The target was a DUF5678 domain-containing protein from the Bacteroidota/Chlorobiota group, possibly just one domain of it. The site combined helical surface with neighbouring loops and a short piece of strand, and the binder was an antibody Fv.

Target sequence: MTTYKERKENQYNYVLVKDDIVIATFGNLRKITEFIKDENFPSYWTLVRKKEYPILASEWKIFKVKHY

Starting heavy and light variable domains: VH: QVQLQESGPGLVAPSQSLSITCTVSGFSLTRHTVNWVRQPPGKGLEWLGMIDYDGGTYYNSALKSRLSISKDNSKSQVFLKMNSLHTDDTARYYCARGNNRGMKYWGQGTTVTVSS VL: DIVLTQSPASLSASVGETVTITCRASGNIYKFLAWYQQKQGKSPQLLVYYADKLVDGVPSRFSGSGSGTQYSLKINSLQPDDFGSYYCQHEDYSQVTFGGGTKLEIK

The predicted pose of the binder on its target:
């Protein structure tokens, strides 16, 4: 049985990158779509449909990383 | 300026296939999702499907067996094909660009009449 | 699949009145709801996204609200330019759905 601590350590964060600079981290993709004001950025559901990381969206990259 | 323009056949016979082209300008199809929406005369809006920037396609579940969406990124064109037409498919057909705020940019639409 | 039920189907109101149009979802849509205006003979125009966020350039007399399954578009102080049809719209992983529409006629 996975302990509370082990489940918390296996959580994922989303890392937003522009021009090889880490801009911010987020607990979910919806927060990224709320953060970016650019109307050219994909919708939340467009991002959710992506199966492989990193997601390349406009001049942005989104990485999905484990939290240890 | 972001623009979308639909071009279709106008009049089509029942049981035949419909082909409509959406020509876009002011943005790249490699960065944006395009939706297809139709509106029968005097009726509401009905979503048909979309193609994501990476080529993934999604369709209205009620129409999926008759629909195909594709694109040519280099020509800035998105294509809608609908098979086995019925008179109920008479409508104005739109393409629209989606983003994180909804469908902000729409074409003027093109009218397709399905009649003998 | 989510079904959106708009009410009323049609509505007449005078210039200067305040009206409210509702959109009821068949299940929780988590504020993934947009509102569109369509004037006769024109393409739809996006007014509101994510239930309550106003698109830039849309007059502030328009406002959206709601959560869960119940959503509303409110138009304060109606102007002659506001007549037309209004549609709510939901998007999820694989489907986009429009409500049946509300026709707003100015008396």
């Amino acid at each position: 049985m996975t302990t509370y601590k082990e489940r918390k350590e296996n959580q994922y964060n989303y890392v937003l990158v522009k021009d090889d600079i880490v801009i911010a981290t987020f607990g979910n993709l919806r927060k990224i779509t709320e953060f970016i004001k650019d109307e050219n950025f994909p919708s939340y559901w467009t991002l959710v449909r992506k199966k492989e990381y990193p997601i390349l969206a406009s001049e942005w990259k989104i990485f999905k990383v484990k939290h240890y | 300026q972001v623009q979308l323009q639909e071009s279709g056949p106008g009049l089509v016979a029942p049981s035949q296939s419909l082909s409509i082209t959406c020509t876009v300008s002011g943005f790249s199809l490699t960065r944006h999702t395009v939706n297809w929406v139709r509106q029968p005369p005097g009726k509401g809006l009905e979503w048909l499907g979309m193609i994501d920037y990476d080529g993934g396609t999604y369709y209205n579940s009620a129409l999926k067996s008759r629909l195909s969406i594709s694109k040519d990124n280099s020509k800035s064109q998105v294509f809608l094909k609908m098979n086995s037409l019925h008179t109920d498919d008479t409508a104005r057909y739109y393409c629209a660009r989606g983003n994180n705020r909804g469908m902000k940019y729409w074409g003027q639409g093109t009218t397709v009449t399905v009649s003998s | 699949d989510i079904v959106l039920t708009q009410s009323p189907a049609s509505l007449s109101a005078s210039v200067g009145e305040t009206v409210t149009i509702t959109c009821r979802a068949s299940g929780n849509i988590y504020k993934f709801l947009a509102w569109y205006q369509q004037k006769q003979g024109k393409s739809p125009q996006l007014l509101v996204y994510y239930a309550d966020k106003l698109v830039d350039g849309v007059p502030s007399r328009f406002s959206g609200s709601g959560s869960g399954t119940q959503y509303s578009l409110k138009i304060n102080s109606l102007q002659p330019d506001d007549f037309g049809s209004y549609y709510c719209q939901h998007e999820d992983y694989s489907q986009v759905t429009f409500g049946g529409g509300t026709k707003l006629e100015i008396k």

Numbering runs sequentially along each chain, with no antibody scheme applied. Binder residues are marked heavy or light, and unmarked ones belong to the target. Every structure and outcome here was computed, and none was measured at the bench.

At the outset, light CDR-L1 and CDR-L3 gathered around W45, heavy CDR-H2 faced R49 and K50, and heavy CDR-H3 reached toward E39 and N40. Each design was compared with the template, meaning the best sequence up to that point.

Following heavy R101->K, the binder was predicted to bind about as strongly as before. This CDR-H3 arginine had hydrogen-bonded to the backbone of K37, and lysine did the same, so either long, positive side chain seemed adequate. Despite a few added contacts from its neighbours, the template stayed as it was.

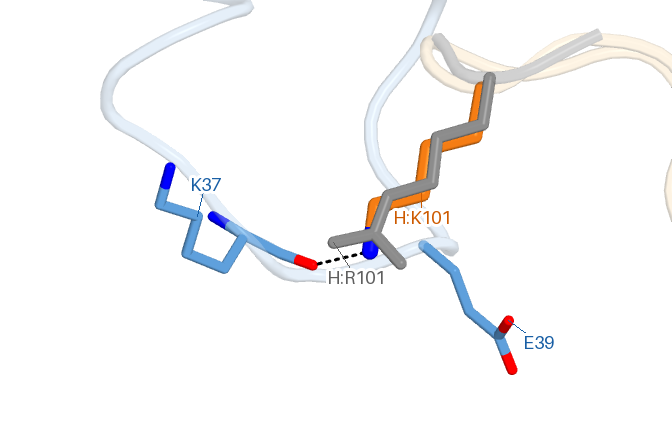
Heavy R101->K beside target K37 and E39, with the old side chain gray, the new one orange and target residues blue, as in all the close-ups. Dashes in these pictures mark polar contacts in a single prediction; the description keeps to bonds found in a majority of the models.

When heavy T33->E/light D92->I was introduced, the modelled complex was far weaker. Heavy T33 in CDR-H1 had only grazed T46, while light D92 in CDR-L3 had rested against W45. The variant could not be placed reliably on the target. Adding a charge near T46 or removing one beside W45 might have been responsible, but the swaps were never separated, and both were dropped.

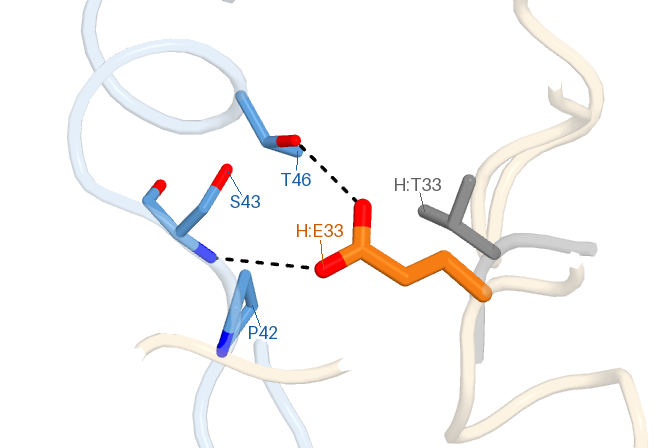
Heavy T33->E with target P42, S43 and T46.

Light E91->D, when placed in the template, shifted predicted binding unfavorably. The CDR-L3 glutamate had lain against W45, hydrogen-bonded to it through the backbone and formed a salt bridge with R49. Aspartate keeps the charge but is one methylene shorter. No trustworthy pose emerged, so lost reach was only a plausible explanation.

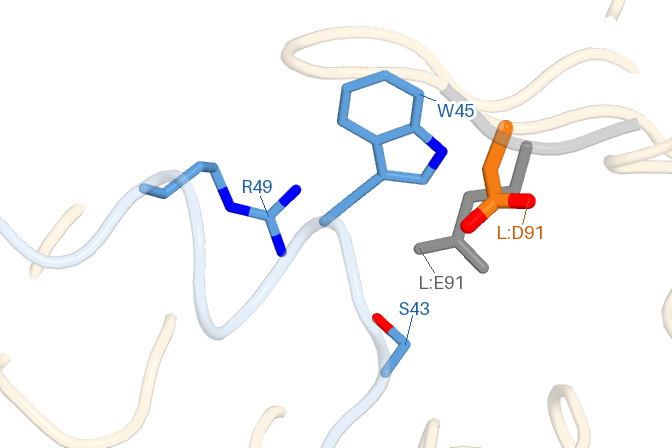
Light E91->D with target S43, W45 and R49.

Introducing light F32->L lowered the binder's predicted affinity. The phenylalanine in CDR-L1 had sat against Y44 and W45. Leucine is also hydrophobic, but lacks a flat ring to lay against aromatic partners. That may have been the cost, although the variant's placement was too uncertain to show it.

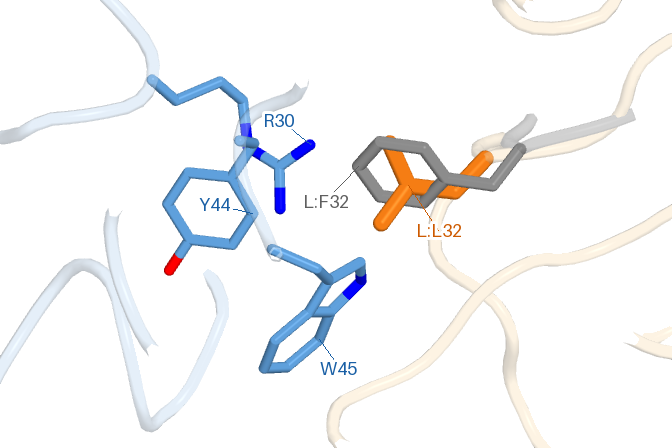
Light F32->L with target R30, Y44 and W45.

Following light E91->Y, the binder was expected to bind much more weakly. Tyrosine might seem a natural partner for W45, but it could not replace the salt bridge to R49, and it needed more room than glutamate. The model found no dependable arrangement for the complex.

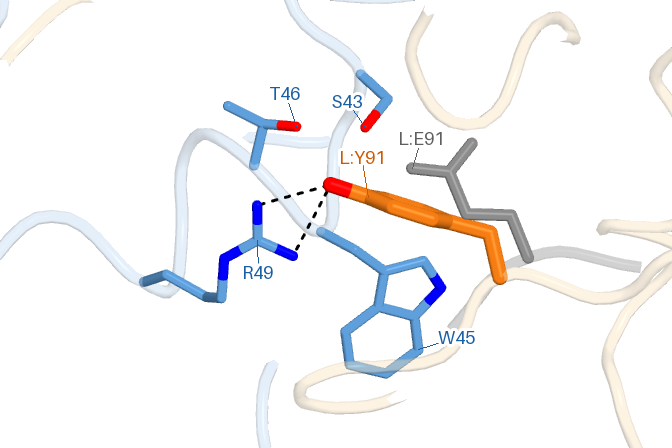
Light E91->Y with target S43, W45, T46 and R49.

With light E91->T, the computed complex was far weaker, again without a reliable pose. Threonine is short, branched and neutral, so bulk alone could not account for the losses at this position. Both neutral replacements had fared worse than aspartate, suggesting that the charge facing R49 mattered along with the length. Light E91 stayed.

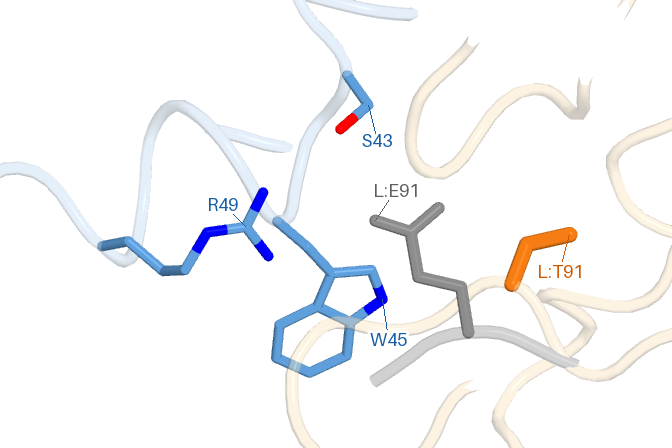
Light E91->T, laid onto the earlier design's pose, with target S43, W45 and R49.

Placing heavy D52->W in the template shifted predicted binding sharply for the worse. The CDR-H2 aspartate had formed its own salt bridge with R49. Tryptophan removed that charge and presumably crowded the space, though there was no credible pose to inspect. It was not kept.

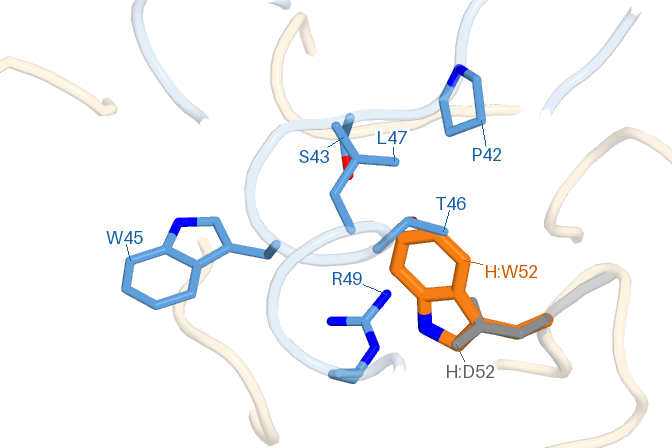
Heavy D52->W, laid onto the earlier design's pose, with target P42, S43, W45, T46, L47 and R49.

Introducing heavy R31->D left predicted affinity about where it was. The CDR-H1 arginine had hydrogen-bonded to S58 and paired with E59, whereas aspartate merely brushed S58. Heavy Y53 also lost its hydrogen bond to the L56 backbone, while heavy N100 gained packing on F41. Since even a charge reversal was tolerated, the E59 salt bridge probably contributed little. The template kept its arginine.

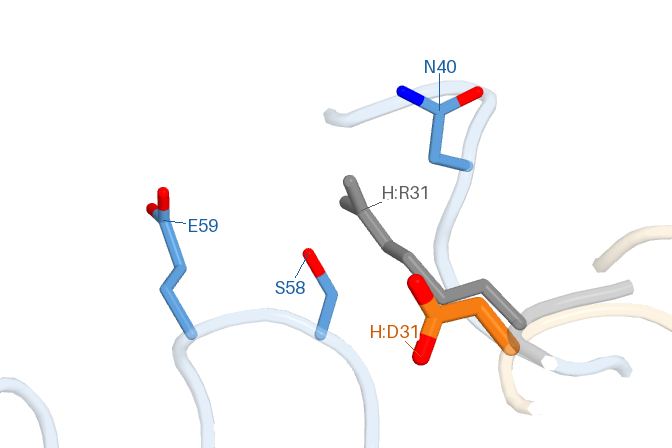
Heavy R31->D with target N40, S58 and E59.

Following heavy D52->E, the binder was predicted to bind more strongly. Aspartate had reached only R49. Glutamate kept that salt bridge, added one to K50, and both packed against and hydrogen-bonded to T46. Next door, heavy Y53 picked up contact with A57. The extra methylene apparently let the acid serve both basic residues, which also fitted the poor showing of uncharged tryptophan. This design became the template.

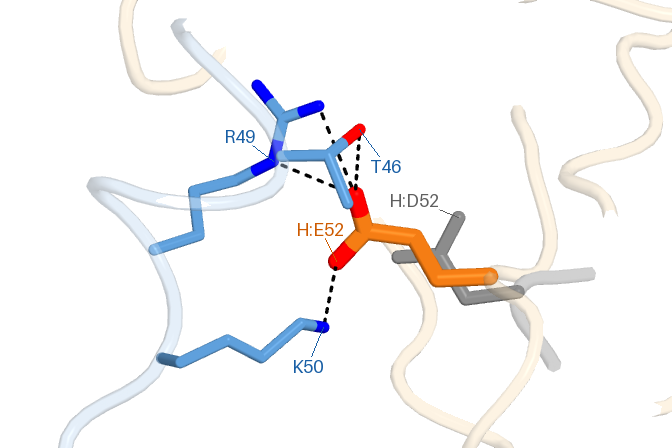
Heavy D52->E with target T46, R49 and K50.

When light Y93->D was introduced, the modelled complex was tighter. The CDR-L3 tyrosine had spread across W45, V48 and R49 and hydrogen-bonded to K51. Aspartate gave up much of that, but kept the W45 contact and the backbone hydrogen bond to R49, and formed a salt bridge with K5. Elsewhere, heavy Y53 gained packing on L56 and heavy N100 lost a backbone hydrogen bond to F41. A small acid seemed to suit these basic surroundings better than a large ring, and the swap was carried forward.

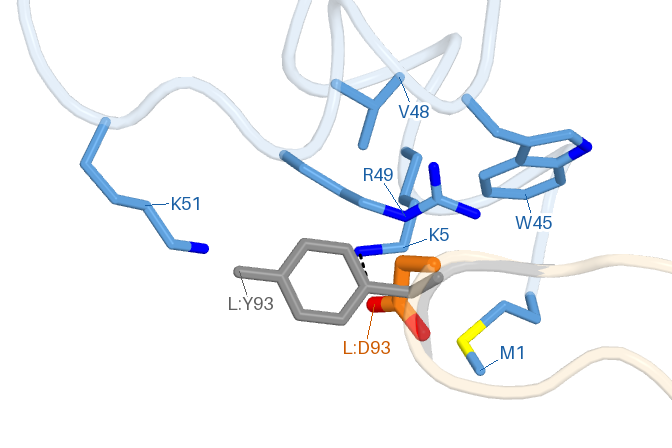
Light Y93->D with target M1, K5, W45, V48, R49 and K51.

Light F32->Y/light Y50->Q moved the template's predicted binding in an unfavorable direction. Tyrosine at light 32 touched R30, Y44 and W45, just as phenylalanine had. Light Y50 in CDR-L2 had been only marginally in contact with R30, and glutamine made no lasting contact at all. These small differences did not clearly explain the result or single out either swap, and neither was retained.

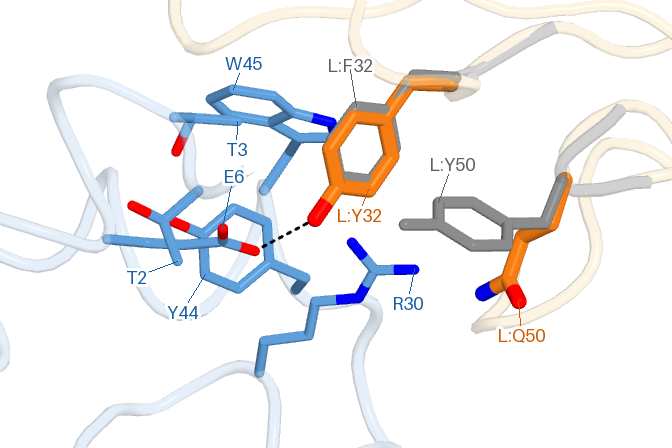
Light F32->Y/light Y50->Q with target T2, T3, E6, R30, Y44 and W45.

Introducing heavy R101->K/light Y30->D raised predicted affinity. Heavy R101 had by then been barely reaching K37, and light Y30 in CDR-L1 had leaned on M1, T2 and T3 at the target's N-terminus. Neither replacement held a steady contact, though heavy N100 gained a hydrogen bond to the Y44 backbone. The lysine had been neutral on its own earlier, which pointed toward light D30, but that was in a different template. Perhaps releasing the N-terminus let the Fv settle better. Both swaps went into the template.

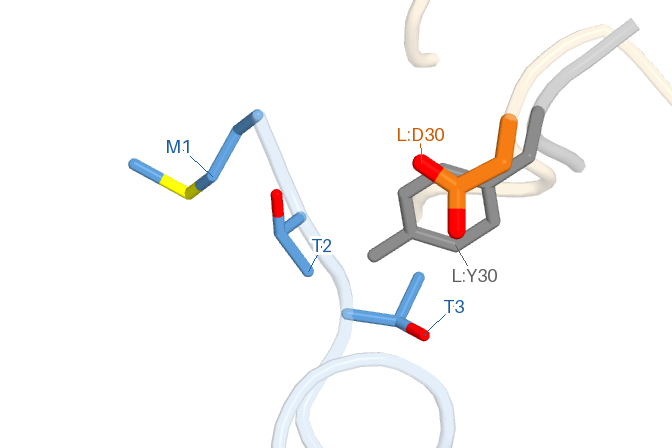
Light Y30->D with target M1, T2 and T3.

Following light D93->Y, the binder was expected to bind more weakly. The restored tyrosine regained packing on V48 and R49, while several heavy-chain contacts rearranged and heavy N100 lost its bond to Y44. In this template light D93 had shown no salt bridge to K5, so that pairing could not be the whole reason for preferring aspartate. General charge complementarity or smaller size seemed likelier, and the aspartate stayed.

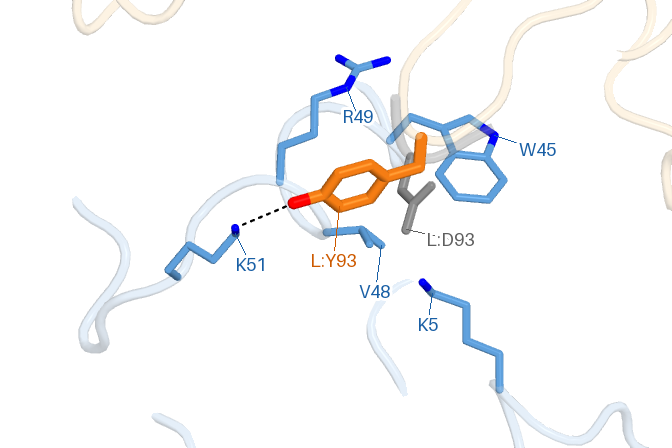
Light D93->Y with target K5, W45, V48, R49 and K51.

When light E91->D was introduced into this later template, the predicted complex was weaker. This time the pose could be read. Aspartate kept the backbone hydrogen bond to W45 but lost both the packing on that residue and the salt bridge to R49. That supported the earlier inference that it was too short, and glutamate was retained.

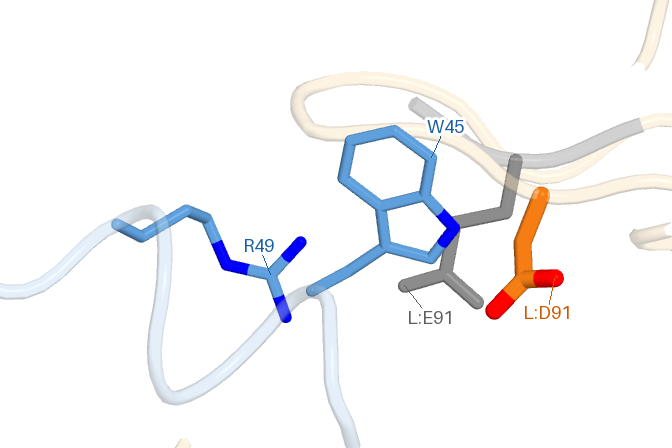
Light E91->D with target W45 and R49.

Light D30->Y/light D93->Y, when placed in the template, shifted predicted binding very unfavorably. Light Y30 touched T3 and light Y93 again covered W45, V48 and R49, but heavy M50 came away from R49, heavy Y53 stopped packing on L56, and heavy N100 lost its bond to Y44. The drop was larger than with light D93->Y alone, suggesting that aspartate at light 30 helped in its own right. Both tyrosines were discarded.

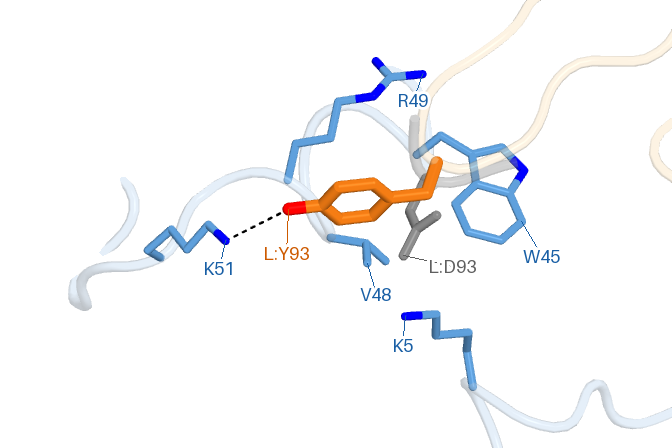
Light D93->Y with target K5, W45, V48, R49 and K51.

The best design overall carried heavy D52->E/heavy R101->K/light Y30->D/light Y93->D. It was predicted to bind far better than the starting Fv, with moderate confidence in the modelled interface.

Final sequences: VH: QVQLQESGPGLVAPSQSLSITCTVSGFSLTRHTVNWVRQPPGKGLEWLGMIEYDGGTYYNSALKSRLSISKDNSKSQVFLKMNSLHTDDTARYYCARGNNKGMKYWGQGTTVTVSS VL: DIVLTQSPASLSASVGETVTITCRASGNIDKFLAWYQQKQGKSPQLLVYYADKLVDGVPSRFSGSGSGTQYSLKINSLQPDDFGSYYCQHEDDSQVTFGGGTKLEIK

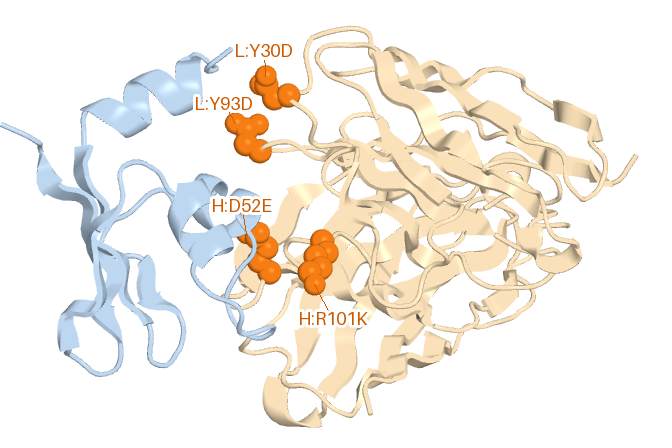
The whole final complex, with the target pale blue, the binder pale orange and side chains that differ from the start as orange spheres.

Taken together, the predictions favored a binder built around W45, R49 and K50. They called for acids with enough reach: glutamate at light 91 to lie on W45 and pair with R49, and glutamate at heavy 52 to engage T46, R49 and K50. They also favored phenylalanine at light 32 against Y44 and W45, and aspartate over tyrosine at light 93 and probably light 30. Heavy Y53, D54 and N100 supplied further contacts but were never varied, while heavy 31 and 101 tolerated the swaps tried.

The changes to avoid, by these predictions, were shortening or neutralizing light E91, putting a bulky neutral ring at heavy 52, and trading the light 32 ring for leucine. Added contact was a poor guide by itself, since tyrosines at light 30 and 93 touched more of the target than the aspartates did and still gave weaker predicted binding.